Designing a minibinder against a putative tail protein

The target is a putative tail protein from a viral metagenome.

Target sequence: MASTLAQIRAGIATRLRTITGLRAYPYPVDNIAEVPAVVVATLSGDFLPVYSGAGWSGEARLVLLTGEATSEESWAALDVFLQAQGASSINAAFDGDTSLGLTDVSASIIRFENAGRREVGDPPTFLVGADFILRIEQGG

Starting binder: DIVKPSREELKKYKNDFFLLAYELIKKSNYNSFEPKKISGSDIYVIVLEKKGKPPIYFYAKAVDGKLELIQ

Computed backbone of the complex, before any changes:
């Protein structure tokens, strides 16, 4: 029985919650009251019939926000989350367990985008963050 | 051609890509990276990106199970 997108989102959030002090949301939320926080935003995928069985591969965009852009602490926190390794590394959170707690899924962070200042909300405010791209392969 | 690395290559070199890209980004005014590969070779590419700017390409090769920048 193939894992659902909801199960995948929950598994992603669970891995991210292993980082102390980081609030993880498996779905977008209207307001983030506490930073640092990470949201599992979009999931996208391709059906790849040339692999064994009817497997697919896809990506999840994880949106990290560390705080207000005027705060040095927000920028310092971003650097720590962006590192390849460490207790607060977003990349490393998936190294010890690529399965998301599921039998048919393999996931790992492959890149980050737009690290730094970003405009968030309506009315807009400037926060610090980055988008992490998690590659997810299901099937097999 | 420049293509996505395979699943096996991404697993094998994921941390190397991140480490190299982080160091390169710290020395630049860029804020994004994407791992790539030259098709049919053992040459990997770290593409630095930023909206509104042309991408910058850095090339790496596997040496003793780790990626090292060629230039």
């Amino acid at each position: 029985m193939a894992s659902t997108l909801a199960q995948i989102r929950a598994g992603i959030a669970t891995r991210l919650r292993t980082i102390t002090g980081l609030r993880a949301y498996p779905y977008p939320v209207d307001n983030i009251a506490e930073v640092p926080a990470v949201v599992v935003a979009t999931l996208s995928g391709d059906f790849l019939p040339v692999y064994s069985g009817a497997g697919w591969s896809g990506e999840a965009r994880l949106v990290l926000l560390t705080g207000e852009a005027t705060s040095e602490e927000s920028w310092a926190a971003l650097d720590v989350f962006l590192q390849a390794q460490g207790a607060s590394s977003i990349n490393a959170a998936f190294d010890g367990d690529t399965s998301l707690g599921l039998t048919d899924v393999s996931a790992s962070i492959i890149r980050f985008e737009n690290a730094g200042r970003r405009e968030v909300g309506d009315p807009p405010t400037f926060l610090v963050g980055a988008d992490f791209i998690l590659r997810i392969e299901q099937g097999g | 051609d420049i293509v996505k690395p395979s699943r096996e290559e991404l697993k094998k070199y994921k941390n190397d890509f991140f480490l190299l890209a982080y160091e390169l980004i710290k020395k630049s005014n860029y804020n994004s990276f994407e791992p790539k590969k030259i098709s049919g070779s053992d040459i990997y590419v770290i593409v630095l990106e930023k909206k509104g700017k042309p991408p910058i390409y850095f090339y790496a090769k596997a040496v003793d199970g780790k990626l090292e920048l060629i230039q």

Every structure and every shift in binding described here is a computational prediction, not an experimental observation.

Round 1. Carrying K14E+E34R, the binder is predicted to attach much less firmly than the starting design, our incumbent. No reliable pose emerges, so we reason from the old contacts. The binder's helix residue K14 forms a salt bridge with the target's D95 and a hydrogen bond to N91, while its strand residue E34 lies against the target's R111. Both changes probably bring like charges together.

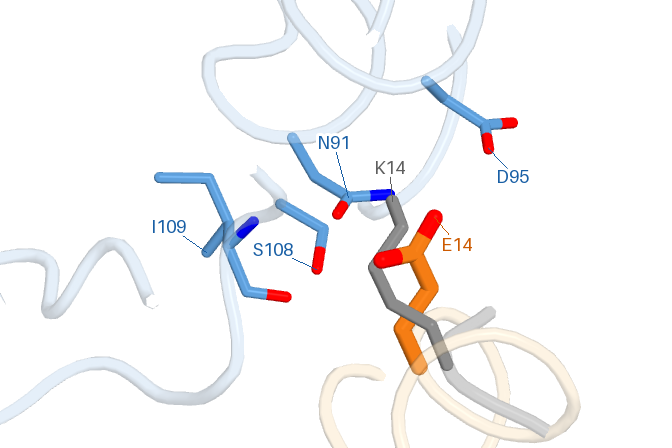
K14E near the target's N91, D95, S108 and I109, with the old side chain gray, the new one orange and target residues blue. Dashes in these pictures mark polar contacts in a single prediction; the discussion ignores those that don't recur across predictions.

Round 2. The R7N+N15K+F33Y variant is predicted to bind far less avidly than the incumbent. In the binder's helix, R7 pairs with the target's E137, and N15 hydrogen-bonds to N91 and D95. In its strand, F33 rests on the target's R111 and F112. Disturbing the polar contacts may be costly, but without a trustworthy pose we cannot apportion blame.

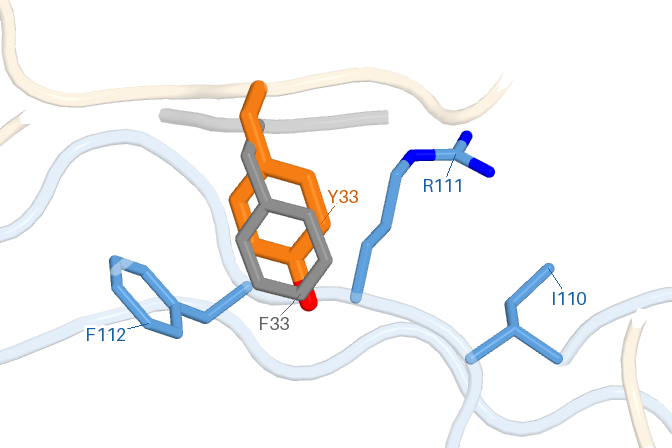
F33Y beside the target's I110, R111 and F112.

Round 3. N31M+F33I renders the binder much less potent in the prediction, and its placement becomes uncertain. Both positions normally pair backbone to backbone with the target, N31 with N114 and A115, and F33 with F112. Side chains can still influence such pairing, and losing a polar amide or a flat ring may unsettle it.

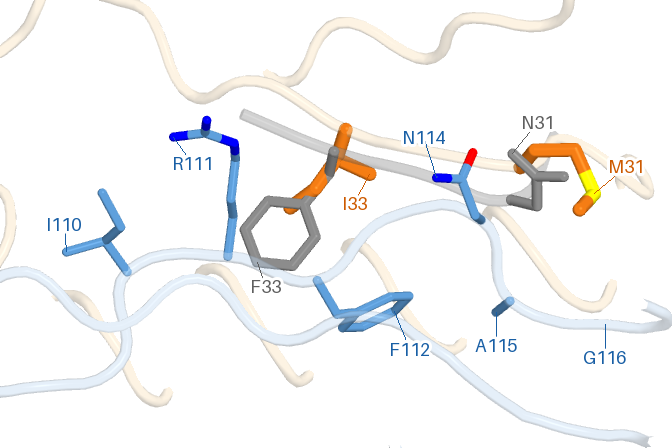
N31M+F33I along the target's I110 to F112 and N114 to G116.

Round 4. With R7K+S32I, we expect a much weaker hold, and again there is no dependable pose. Lysine keeps the charge that faces the target's E137, though with shorter reach. The binder's S32 touches E113 and hydrogen-bonds to the backbone of N114, a polar niche that isoleucine, bulkier and lacking a hydroxyl, may fit poorly.

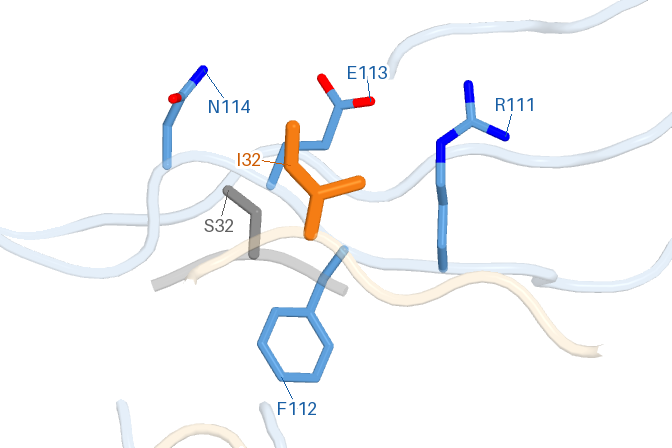
S32I beside the target's R111, F112, E113 and N114.

Round 5. The K14Q+E34T variant is predicted to bind less avidly than the incumbent. Its position on the target is unresolved. These changes remove the charges facing the target's D95 and R111, and the setback is smaller than when we reversed them, which is consistent with electrostatics mattering at one or both sites.

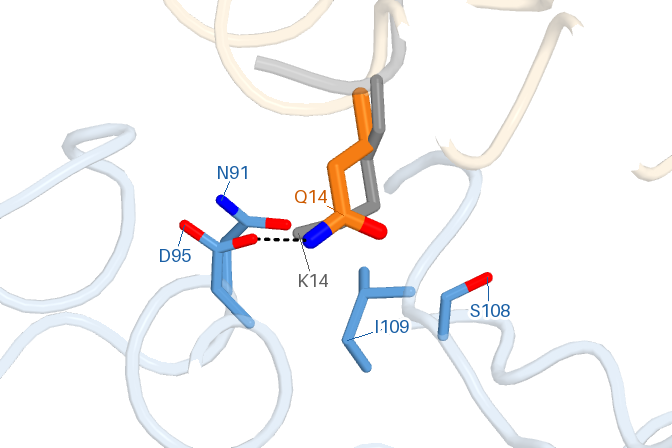
K14Q near the target's N91, D95, S108 and I109.

Round 6. L10M+I70L renders the binder more potent in the prediction, and this becomes the incumbent. The binder's L10 only grazes the target's I110 and R135, whereas the longer, flexible methionine settles against I110. Position 70, in a binder loop, makes no lasting target contact as either isoleucine or leucine. The new hydrophobic packing is the likelier explanation, though we have not tested it alone.

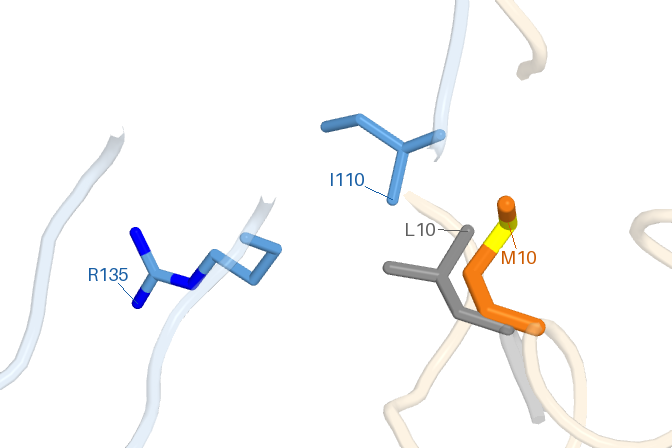
L10M beside the target's I110 and R135.

Round 7. Carrying K14H+Y22R+N31H, the binder is expected to attach much less firmly. With no credible pose, we can only infer why. Histidine, mostly neutral, is a poor substitute in K14's salt bridge to the target's D95. Arginine brings charge where Y22 covers L82 and Q83, and a ring replaces the amide beside N114 and A115.

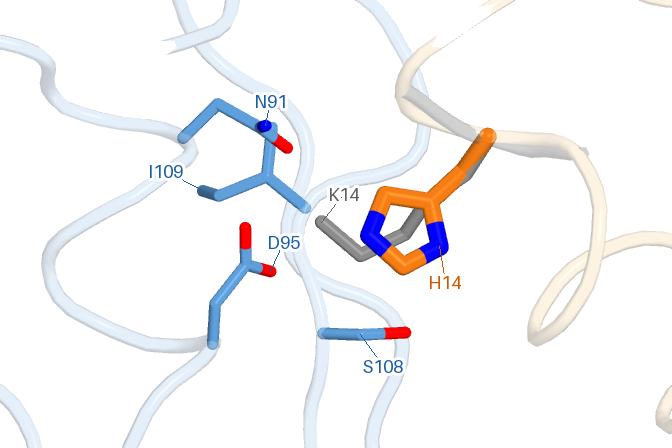
K14H laid onto the earlier design's pose, near the target's N91, D95, S108 and I109.

Round 8. The K14R+N15E variant is expected to bind far less avidly than the incumbent. R14 keeps the salt bridge to the target's D95 and hydrogen-bonds to S108 and the I109 backbone, but lets go of N91. E15 abandons N91 and D95 for Q85, perhaps repelled by the aspartate. The new bonds apparently cannot replace the original network.

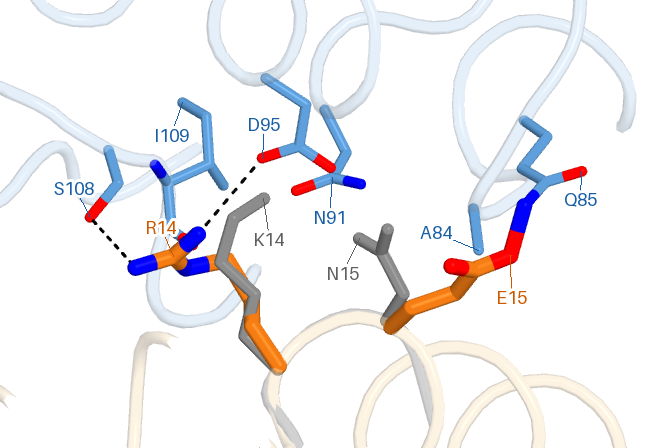
K14R+N15E among the target's A84, Q85, N91, D95, S108 and I109.

Round 9. K11R+K14H renders the binder less potent, by prediction. The binder's K11 scarcely reaches the target's S106, while R11 finds a salt bridge with E137. H14 bonds to the I109 backbone but gives up N91 and D95, and the binder's F18 slips off I110. Those losses seem to outweigh the added salt bridge.

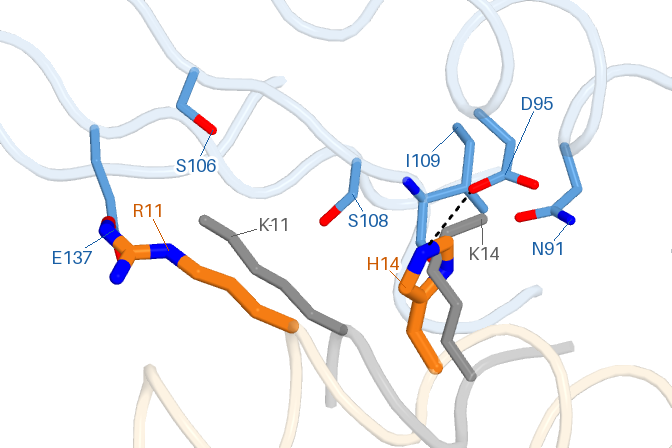
K11R+K14H among the target's N91, D95, S106, S108, I109 and E137.

Round 10. With L19Y+I25V+N31Q, the binder is predicted to attach more firmly, so we carry all three forward. In the helix, Y19 leans on the target's A84, which leucine hardly touched, and the smaller V25 still meets F112. In the strand, Q31 preserves the backbone pairing with N114 and A115 and adds a hydrogen bond to A115's backbone. The binder's K14 also picks up I109, while F18 loses I110. Either the ring or the longer amide could be helping.

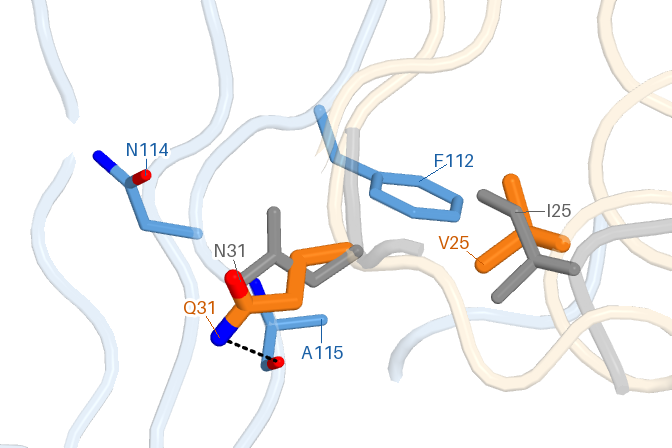
I25V+N31Q beside the target's F112, N114 and A115.

Round 11. The K14R+F18I+K26R variant is computed to bind much less avidly than the incumbent. Here R14 holds both N91 and D95 on the target. But I18 keeps only A84, N91 and I109, surrendering the phenylalanine's reach to R111, F112 and F132. R26 loses the lysine's salt bridge to D79, and the binder's E34 leaves R111. Poorer packing and the broken charge pair are both plausible causes.

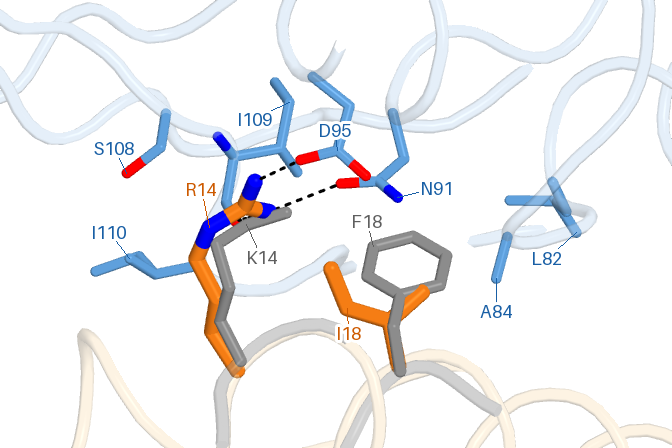
K14R+F18I among the target's L82, A84, N91, D95, S108, I109 and I110.

Round 12. F18M+F33Y renders the binder more potent in the prediction, giving us a new incumbent. M18 retains the phenylalanine's contacts apart from the target's F132, suggesting that a long, pliable chain can stand in for the ring. Y33 keeps its packing and backbone pairing and adds a hydrogen bond to the I110 backbone, while the binder's K26 nestles against D79. Since F33Y also appeared in round 2, its companions there now look more suspect.

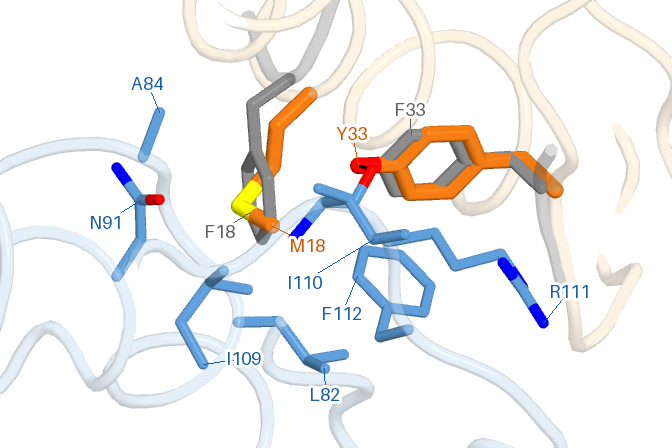
F18M+F33Y among the target's L82, A84, N91 and I109 to F112.

Round 13. Carrying S32I+E34P, the binder is predicted to attach far less firmly, and no convincing pose is found. Isoleucine again removes the hydroxyl beside the target's N114. Proline, replacing the glutamate on R111, restricts the backbone and lacks an amide hydrogen, so it may distort the binder's pairing strand.

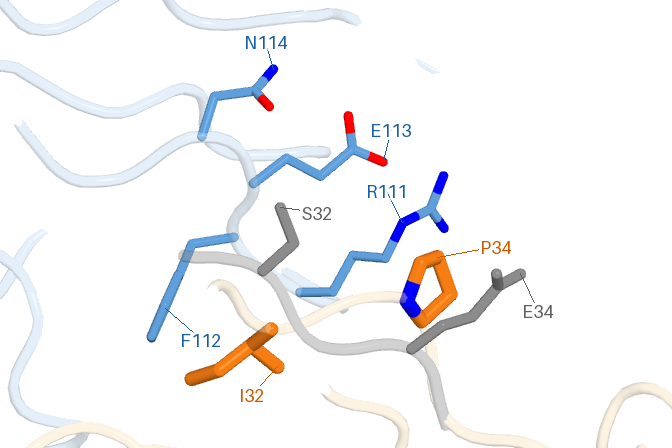
S32I+E34P laid onto the earlier design's pose, beside the target's R111 to N114.

Round 14. The Y22L+E34H variant is predicted to bind more avidly than the incumbent, and replaces it. Like tyrosine, L22 touches the target's L82 and Q83, but it trades D79 for F112, plausibly a better hydrophobic match. H34 still lies on R111, so a negative charge there appears dispensable. The gain comes even though the binder's K26 loses its packing on D79 and Y33 its bond to I110.

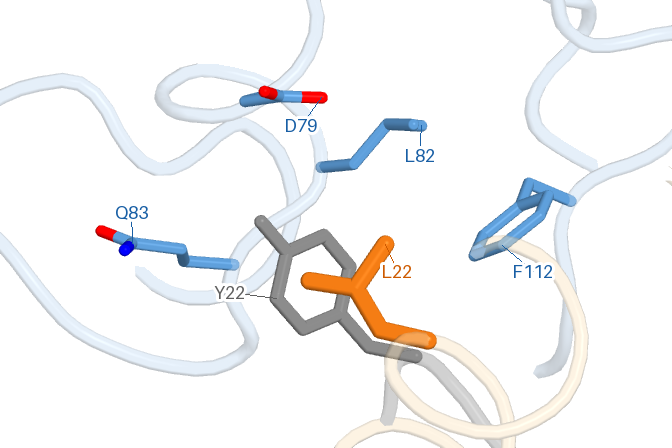
Y22L among the target's D79, L82, Q83 and F112.

Round 15. M18I+P35A renders the binder much less potent in the prediction, with no well-defined pose. In the incumbent, M18 sits against the target's A84, N91 and I109, and P35 against R111. As in round 11, isoleucine's short, branched shape may be unsuitable, although losing the rigid proline could matter too.

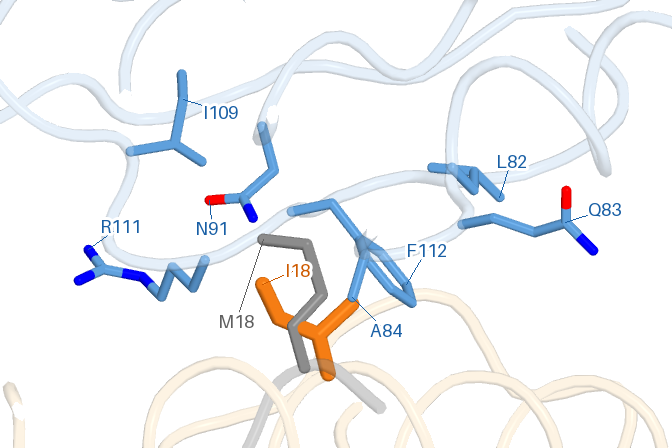
M18I among the target's L82, Q83, A84, N91, I109, R111 and F112.

Round 16. With M18A+P35M, we expect the binder to attach much less firmly, and it cannot be placed with confidence. Alanine probably leaves a gap over the target's A84 and I109, while methionine frees the backbone beside R111. Because this round and the previous one both alter the same positions, we cannot separate their effects.

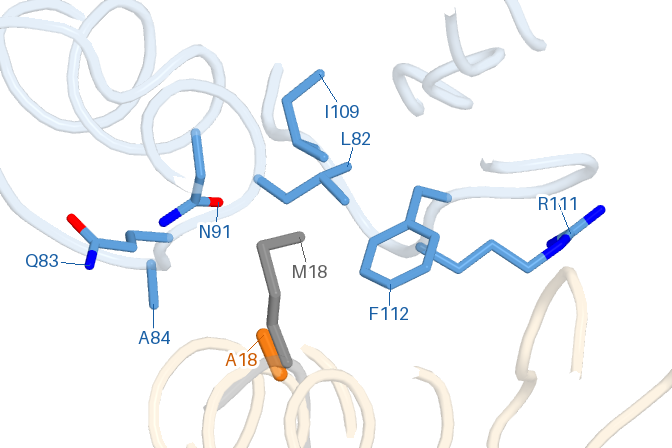
M18A laid onto the earlier design's pose, near the target's L82, Q83, A84, N91, I109, R111 and F112.

The best design is therefore that of round 14, carrying L10M+F18M+L19Y+Y22L+I25V+N31Q+F33Y+E34H+I70L. It is predicted to bind far better than the starting design, with a confidently modelled interface.

Final binder: DIVKPSREEMKKYKNDFMYLALELVKKSNYQSYHPKKISGSDIYVIVLEKKGKPPIYFYAKAVDGKLELLQ

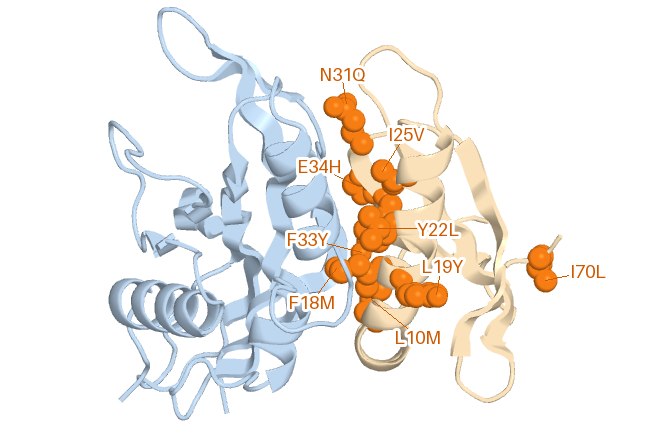
The final complex, with the target pale blue, the binder pale orange and side chains that differ from the start as orange spheres.

So what does this target want? Our changes always came in groups, so individual preferences remain inferences. On the binder's helix, the predictions favor K14 and N15 for the target's N91 and D95, K26 for D79, and R7 beside E137. Among these polar anchors they favor hydrophobic side chains: methionine at 10 against I110, methionine or phenylalanine at 18 against A84 and I109, and L22 and V25 over F112.

On the binder's strand, they favor intact backbone pairing with the target's F112, N114 and A115, supported by an amide at 31, serine at 32 and an aromatic ring at 33, with histidine or glutamate at 34 and proline at 35 against R111.

They argue against replacing K14 or N15, putting a short side chain at 18 or arginine at 22, placing isoleucine at 32 or 33, and introducing arginine, threonine or proline at 34. Above all, the predictions favor refining the packing while preserving the polar network and the strand pairing.